# Side-chain edits in a nanobody against V.NaeI

Target, the type II nicking enzyme V.NaeI (vsr) of Lentzea aerocolonigenes: MSDKSSRAAARARAHASGTYPAPLNAGRSRNMQANRRSGTKPEAALRSALFKLGYRYRKDFLLRLGDGVKVKPDIVFTARKVAVFIDGCFWHVCPDHGRQPTTNEWYWSPKLRRNVERDRTVNQSLTNAGWRVLRVWEHEELQDAVAAVVDTLHHLEHGFDTSAED

Starting nanobody (VHH): DVQLVESGGGLVQAGGSLRLSCAASGFTFSKYYMYWGRQAPGKGREWVSDISYSGGSTYYASSVKGRFTISRDNAKNTLYLQMNNLKPEDTALYYCVKETFEGSEYEDSWGQGTQVTVSS

Computed backbone of the complex, before any changes:
Amino acid sequence: MSDKSSRAAARARAHASGTYPAPLNAGRSRNMQANRRSGTKPEAALRSALFKLGYRYRKDFLLRLGDGVKVKPDIVFTARKVAVFIDGCFWHVCPDHGRQPTTNEWYWSPKLRRNVERDRTVNQSLTNAGWRVLRVWEHEELQDAVAAVVDTLHHLEHGFDTSAED
Amino acid sequence: DVQLVESGGGLVQAGGSLRLSCAASGFTFSKYYMYWGRQAPGKGREWVSDISYSGGSTYYASSVKGRFTISRDNAKNTLYLQMNNLKPEDTALYYCVKETFEGSEYEDSWGQGTQVTVSS
């Protein structure tokens, strides 16, 4: 091995011994799937829809933002400097589906707080580097997500409204 | 492989102080949130304190706030916990933990722990 297989086994043993709590993700996994339309992950559906409309973008594009900050948005428009993230409702604590953990709160509450803090830091770093950041929840309808991306791109392209407002 | 090696534990009288260290290797230390967890004899695990990748944000469990200070030295790949005014309730095995968050992987990496024993 790959050390991944060996590490997975070690983590399972640590989990069983009480070193690491059981993930809460079984129930959350089913909840997150409530927004799927065809079993396709939200990011793949959004990418396909944008591609069919004639938009071209990068996926898996690593952005290096200075001070060692690195980020991989789900969709990157490099020429227009637009970064799009598709946020999972559980991991990013969405207003509609985010919830306070009640099982293994000692582990999950601090972790979810750190995720929200990390999102804020990433957004600020991207904005400081001249990028427009668009975050879309996984529960949003595909056509609404597409419209949000298209609107963002058109406003930047036409100069109709400058997005940089302090 | 992620390696987290805690040190600095020991036996101390109530009201005393200890400084824990965690030597980290096998990952880019400065890119990860780090935290301390602990487990008292016969009890479940407890989150103690965490620190952002730059050290700019720190958080503490209410039971230790004002007494413990978390810090990191990214040049030395080392995480610290300064523990002052120790109480018998602080007796526990203390773990250095690397937070993991990316894609579908969310399970954190834990060290072997260093024992802290506070006598009354």

The site centred on a helical stretch of the target from Trp106 to Arg118, rich in basic residues. In the starting design, binder Asp50, Glu99 and Asp108 formed salt bridges that between them engaged target Lys111, Arg113, Arg114 and Arg118. Binder Tyr33, Ser57 and Tyr59 hydrogen-bonded to target Glu117, while the nanobody's framework residues Arg45, Trp47 and Trp110 lay against target Trp106.

All structures and effects on binding described here were predicted by computer, and none was measured at the bench. Residues are numbered sequentially along each chain, not by an antibody scheme. Each variant was built on the best design so far and compared with it.

## Lys31Glu/Glu105Thr

The modelled interface improved with Lys31Glu/Glu105Thr. In CDR1, Lys31 had only grazed target Gly68. Glu31 formed salt bridges with target Arg64 and Lys70 and rested against Gly68 and Lys70. Position 105, in CDR3, had no lasting contact with the target as either residue. The nanobody also shifted: its Tyr53 came against target Gly68 and Val69, while its Trp47 left target Trp106 and its Tyr106 left target Pro23.

Replacing a positive charge with a negative one beside basic residues was the likeliest source of the gain, although this variant did not separate the two edits. Both were carried forward.

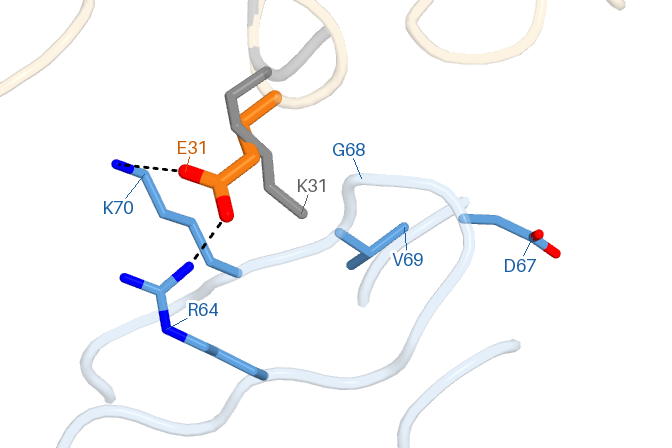
Lys31Glu, with the old side chain in gray, the new one in orange, and target Arg64, Asp67, Gly68, Val69 and Lys70 in blue. Throughout, dashed lines are the polar contacts of just the one model drawn; some don't hold up in repeat predictions, and the text doesn't count them.

## Tyr33His

Tyr33His made the modelled interface deteriorate sharply. Tyr33, in CDR1, had lain against target Arg114 and hydrogen-bonded to target Glu117. With histidine, the nanobody could not be placed reliably, so no new contacts could be read. The smaller ring probably covered less of the arginine and fell short of the glutamate. Tyr33 was retained.

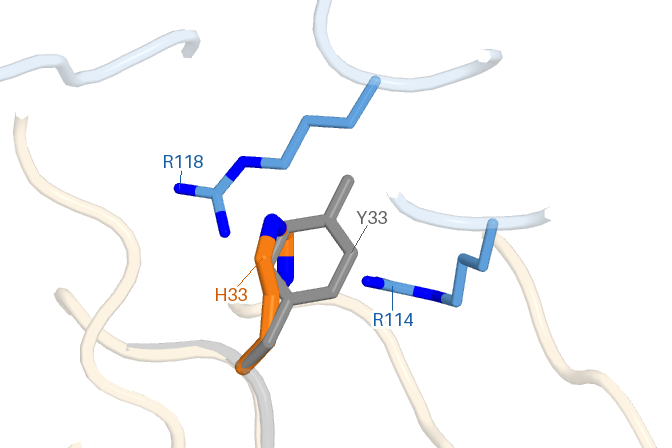
Tyr33His near target Arg114 and Arg118, with the previous binder superimposed on the new pose.

## Asp50Tyr

With Asp50Tyr, the modelled interface deteriorated severely. Asp50, in CDR2, had formed salt bridges with target Arg113 and Arg114 and sat close against the latter. The variant had no trustworthy binding arrangement. Tyrosine removed the negative charge and added a bulky ring, and either change could have disturbed the pairing with the arginines. The edit was dropped.

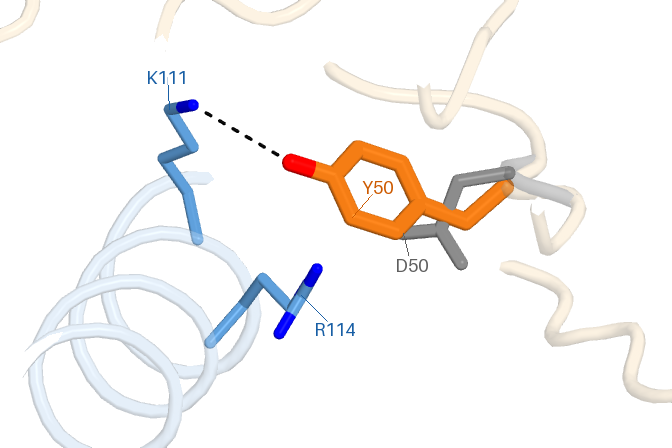
Asp50Tyr with target Lys111 and Arg114, the earlier binder overlaid on the new pose.

## Tyr33Arg

A large deterioration of the modelled interface followed Tyr33Arg. Where tyrosine had contacted target Arg114 and Glu117, arginine left the nanobody's position uncertain. An arginine could in principle pair with the glutamate, but it would also bring positive charge into an already basic patch. Taken with the histidine result, this suggested that the position needed tyrosine's combination of a broad neutral ring and a hydroxyl at its tip. Tyr33 stayed.

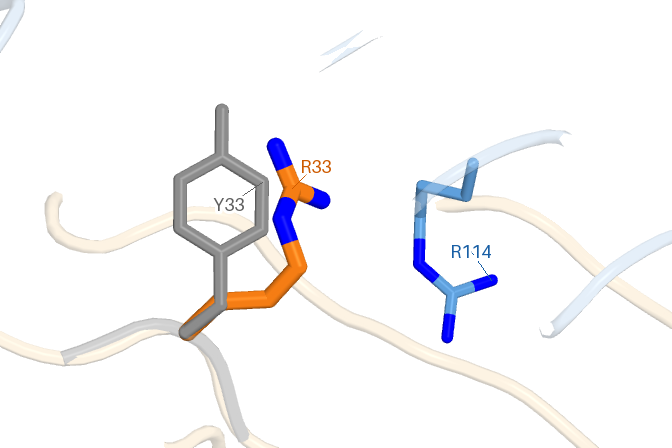
Tyr33Arg beside target Arg114, with the old binder aligned to the new pose.

## Asp50Asn

Asp50Asn caused the modelled interface to deteriorate greatly. The aspartate's salt bridges to target Arg113 and Arg114 were unavailable to a neutral amide, and no dependable complex was predicted. Because asparagine is almost the same size as aspartate, this variant tested charge more cleanly than tyrosine had. Loss of the carboxylate could explain both results at this position, and Asp50 was kept.

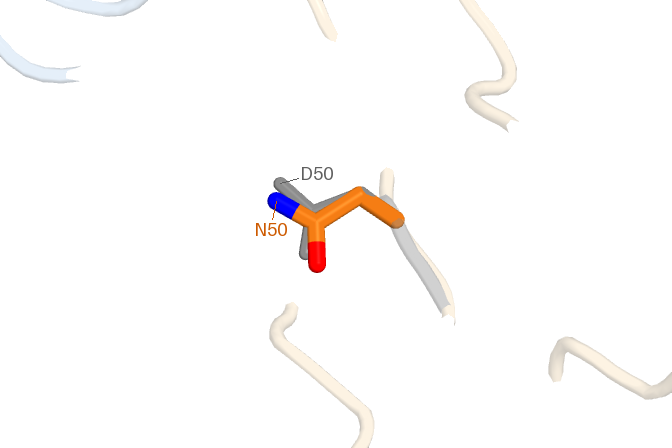
Asp50Asn, with the previous binder laid over the new pose and no target residue near enough to be drawn.

## Asp108Asn

The modelled interface deteriorated markedly with Asp108Asn. Asp108, in CDR3, had formed a salt bridge with target Lys111 and had both touched and hydrogen-bonded to target Tyr107. The variant's placement was too uncertain to assign contacts. Asparagine can still make hydrogen bonds, so the missing charge next to the lysine was the more plausible cause. The edit was not kept.

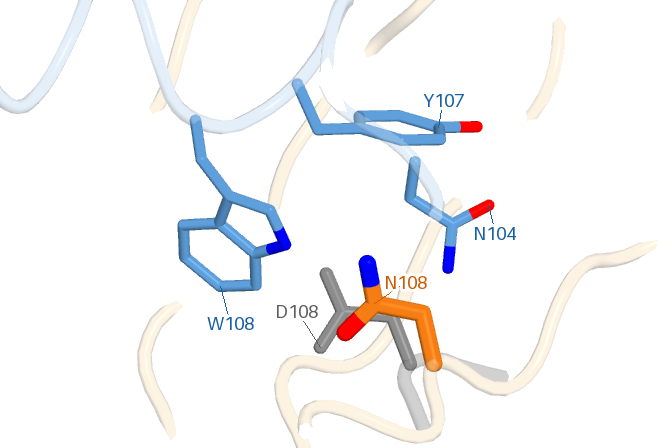
Asp108Asn with target Asn104, Tyr107 and Trp108, the old binder superimposed on the new pose.

## Glu99Asp

Glu99Asp improved the modelled interface. Like the glutamate before it, this CDR3 aspartate formed salt bridges with target Lys111, Arg114 and Arg118 and lay against Arg114. Elsewhere, binder Tyr53 lost a hydrogen bond to target Arg118.

The contacts alone did not explain the gain. One possibility was that the shorter, less flexible side chain held the same charge more neatly among the basic residues. Asp99 joined Glu31 and Thr105 in the best design so far.

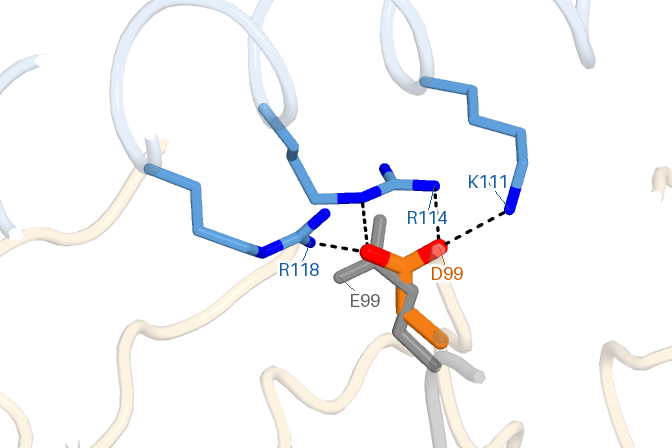
Glu99Asp among target Lys111, Arg114 and Arg118.

## Asp108Asn

When Asp108Asn was made in the design carrying Asp99, the modelled interface again deteriorated steeply. Asp108 had still been engaging target Tyr107 and Lys111, and the amide once more gave no credible docking. Binder Asp99 also paired with that lysine, but apparently could not make up for the lost charge any more than Glu99 had. Asp108 remained.

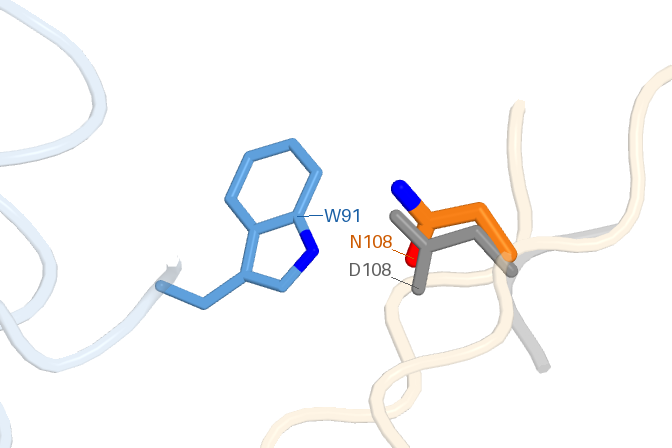
Asp108Asn and target Trp91, with the earlier binder aligned to the new pose.

## Phe101His

Phe101His left the modelled interface essentially unchanged. In CDR3, Phe101 had rested against target Trp91, His92 and Asn115, whereas His101 leaned on target Arg118. Binder Tyr53 regained its hydrogen bond to that arginine and binder Tyr106 met target Trp108, but binder Glu31 lost its close packing with target Lys70. These gains and losses seemed to cancel, and the edit was not carried forward.

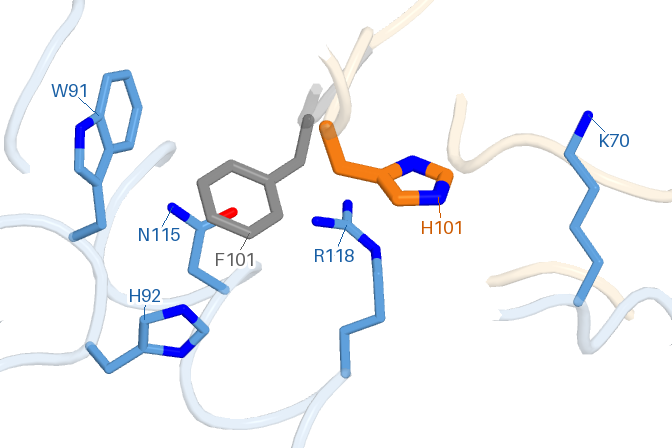
Phe101His with target Lys70, Trp91, His92, Asn115 and Arg118.

## Ser104Ile

The modelled interface held about level with Ser104Ile. Ser104, in CDR3, had made no persistent contact. Ile104 lay against target Tyr20 and hydrogen-bonded to it through the backbone. Binder Tyr33 added packing with target Glu117, binder Tyr53 bonded to target Arg118, and binder Phe101 exchanged contact with target Asn115 for Lys70.

The added contacts brought no net benefit, perhaps because target Tyr20 lay outside the core of the site. Serine was retained.

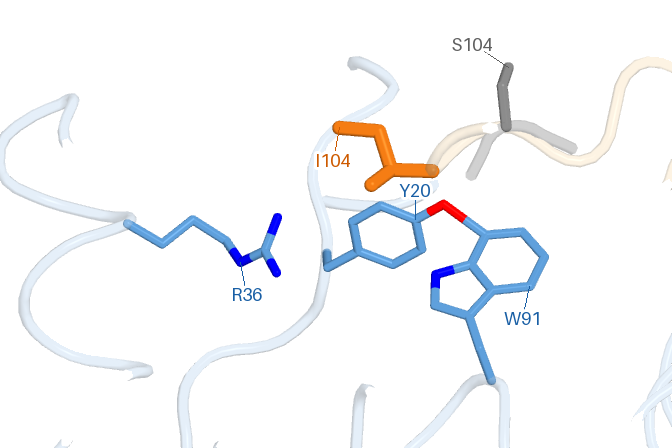
Ser104Ile with target Tyr20, Arg36 and Trp91.

## Phe101Tyr

With Phe101Tyr, the modelled interface improved. Phenylalanine had contacted target Trp91, His92 and Asn115. Tyrosine lay along target Asn115, Arg118 and Asp119 and hydrogen-bonded to both the side chain and the backbone of Asp119. Its neighbours in CDR3 gained hydrogen bonds too: Thr100 to target Lys111, the Glu102 backbone to target Asn115, and the Gly103 backbone to target Tyr107. Binder Tyr59 lost its packing against target Glu117.

The added hydroxyl probably anchored the ring at an acidic residue that histidine had not reached, helping the loop to settle. Tyr101 became part of the best design so far.

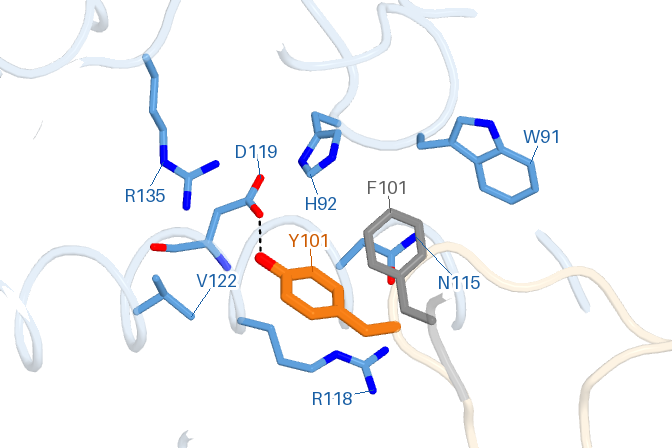
Phe101Tyr with target Trp91, His92, Asn115, Arg118, Asp119, Val122 and Arg135.

## Gly103Tyr

Gly103Tyr made little difference to the modelled interface. The backbone of Gly103, in CDR3, had hydrogen-bonded to target Tyr107 and Lys111, while Tyr103 merely brushed target Lys72 and Trp91. Binder Glu102 gave up target Trp91 and His92 for Val71. New backbone hydrogen bonds ran from binder Thr100 to target Arg118 and from binder Tyr101 to target Trp91.

The loop appeared to accommodate the ring by trading one set of contacts for a comparable one. Glycine was kept.

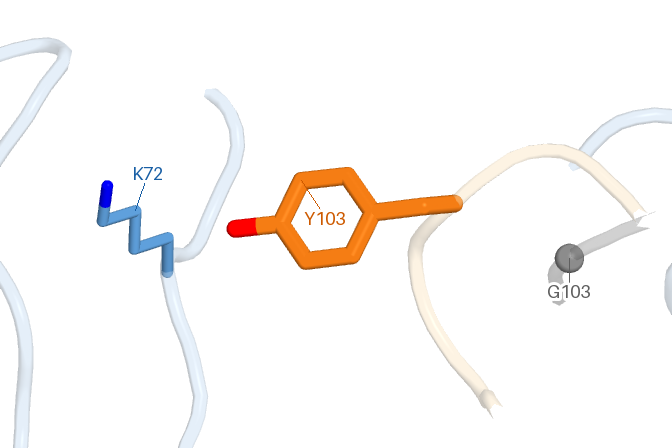
Gly103Tyr near target Lys72, with the previous binder overlaid on the new pose.

## Glu31Leu

After Glu31Leu, the modelled interface deteriorated substantially. Leucine fitted against target Gly68, Val69 and Lys70 but could not replace the glutamate's salt bridges to Arg64 and Lys70. Binder Tyr53 lost packing with target Gly68, binder Tyr101 lost packing with target Asp119, and binder Thr100 lost a hydrogen bond to target Lys111. New contacts from binder Arg45, Tyr101 and Glu102 to target Leu24, Arg37 and Asn35, respectively, did not compensate.

Glutamate had now fared better than a hydrophobic residue here and, as part of a double edit, better than lysine. This implied that negative charge was what mattered, and Glu31 stayed.

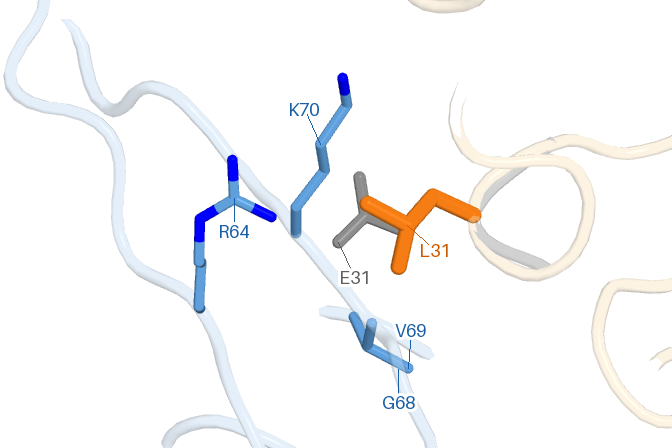
Glu31Leu with target Arg64, Gly68, Val69 and Lys70, the old binder aligned to the new pose.

## Asp99Phe

Asp99Phe brought a severe deterioration of the modelled interface. Aspartate had paired with target Lys111, Arg114 and Arg118, and with phenylalanine the prediction gave no reliable orientation. A bulky, uncharged ring presumably left this cluster of positive charges poorly balanced, whereas either acidic residue could offset it. The edit was discarded.

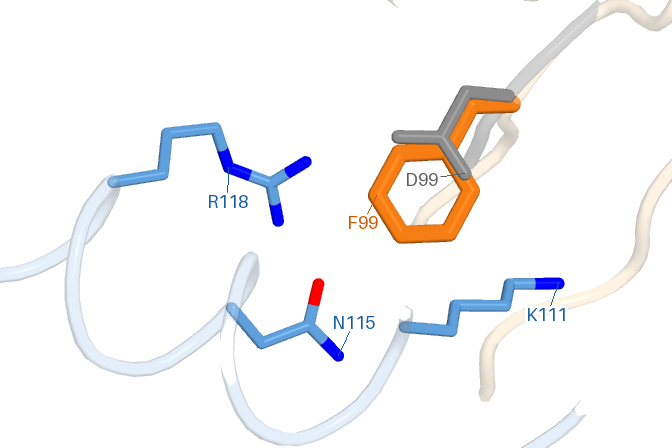
Asp99Phe with target Lys111, Asn115 and Arg118, the earlier binder superimposed on the new pose.

## The resulting design

The best design overall had this sequence: DVQLVESGGGLVQAGGSLRLSCAASGFTFSEYYMYWGRQAPGKGREWVSDISYSGGSTYYASSVKGRFTISRDNAKNTLYLQMNNLKPEDTALYYCVKDTYEGSTYEDSWGQGTQVTVSS

It carried Lys31Glu/Glu99Asp/Phe101Tyr/Glu105Thr. Its modelled interface was greatly improved over that of the starting design and was predicted with confidence.

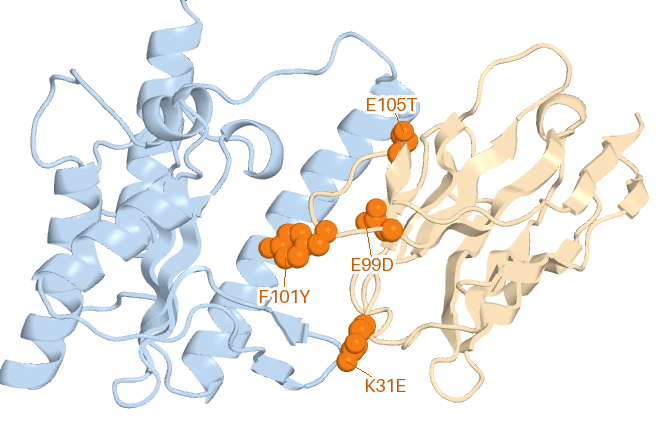
The whole final complex, with the target in pale blue, the binder in pale orange, and the side chains that differ from the start as orange spheres.

## What the target wants from a binder

Above all, the predictions favored acidic side chains facing the target's basic residues. Binder Asp50 met target Arg113 and Arg114, binder Asp108 met target Lys111, and binder Glu31 met target Arg64 and Lys70. At binder position 99, among target Lys111, Arg114 and Arg118, aspartate was preferred to glutamate.

They also favored tyrosine where its ring could lie against an arginine while its hydroxyl reached a carboxylate: binder Tyr33 with target Arg114 and Glu117, and binder Tyr101 with target Arg118 and Asp119. The framework contacts around target Trp106 were present in the final model, but no edit tested them.

The changes to avoid, according to the predictions, were removing the negative charge at binder position 31, 50, 99 or 108, even with a near-identical amide at 50 or 108, and replacing Tyr33 with histidine or arginine. The larger side chains tried at binder positions 103 and 104 were tolerated but offered no predicted gain in binding.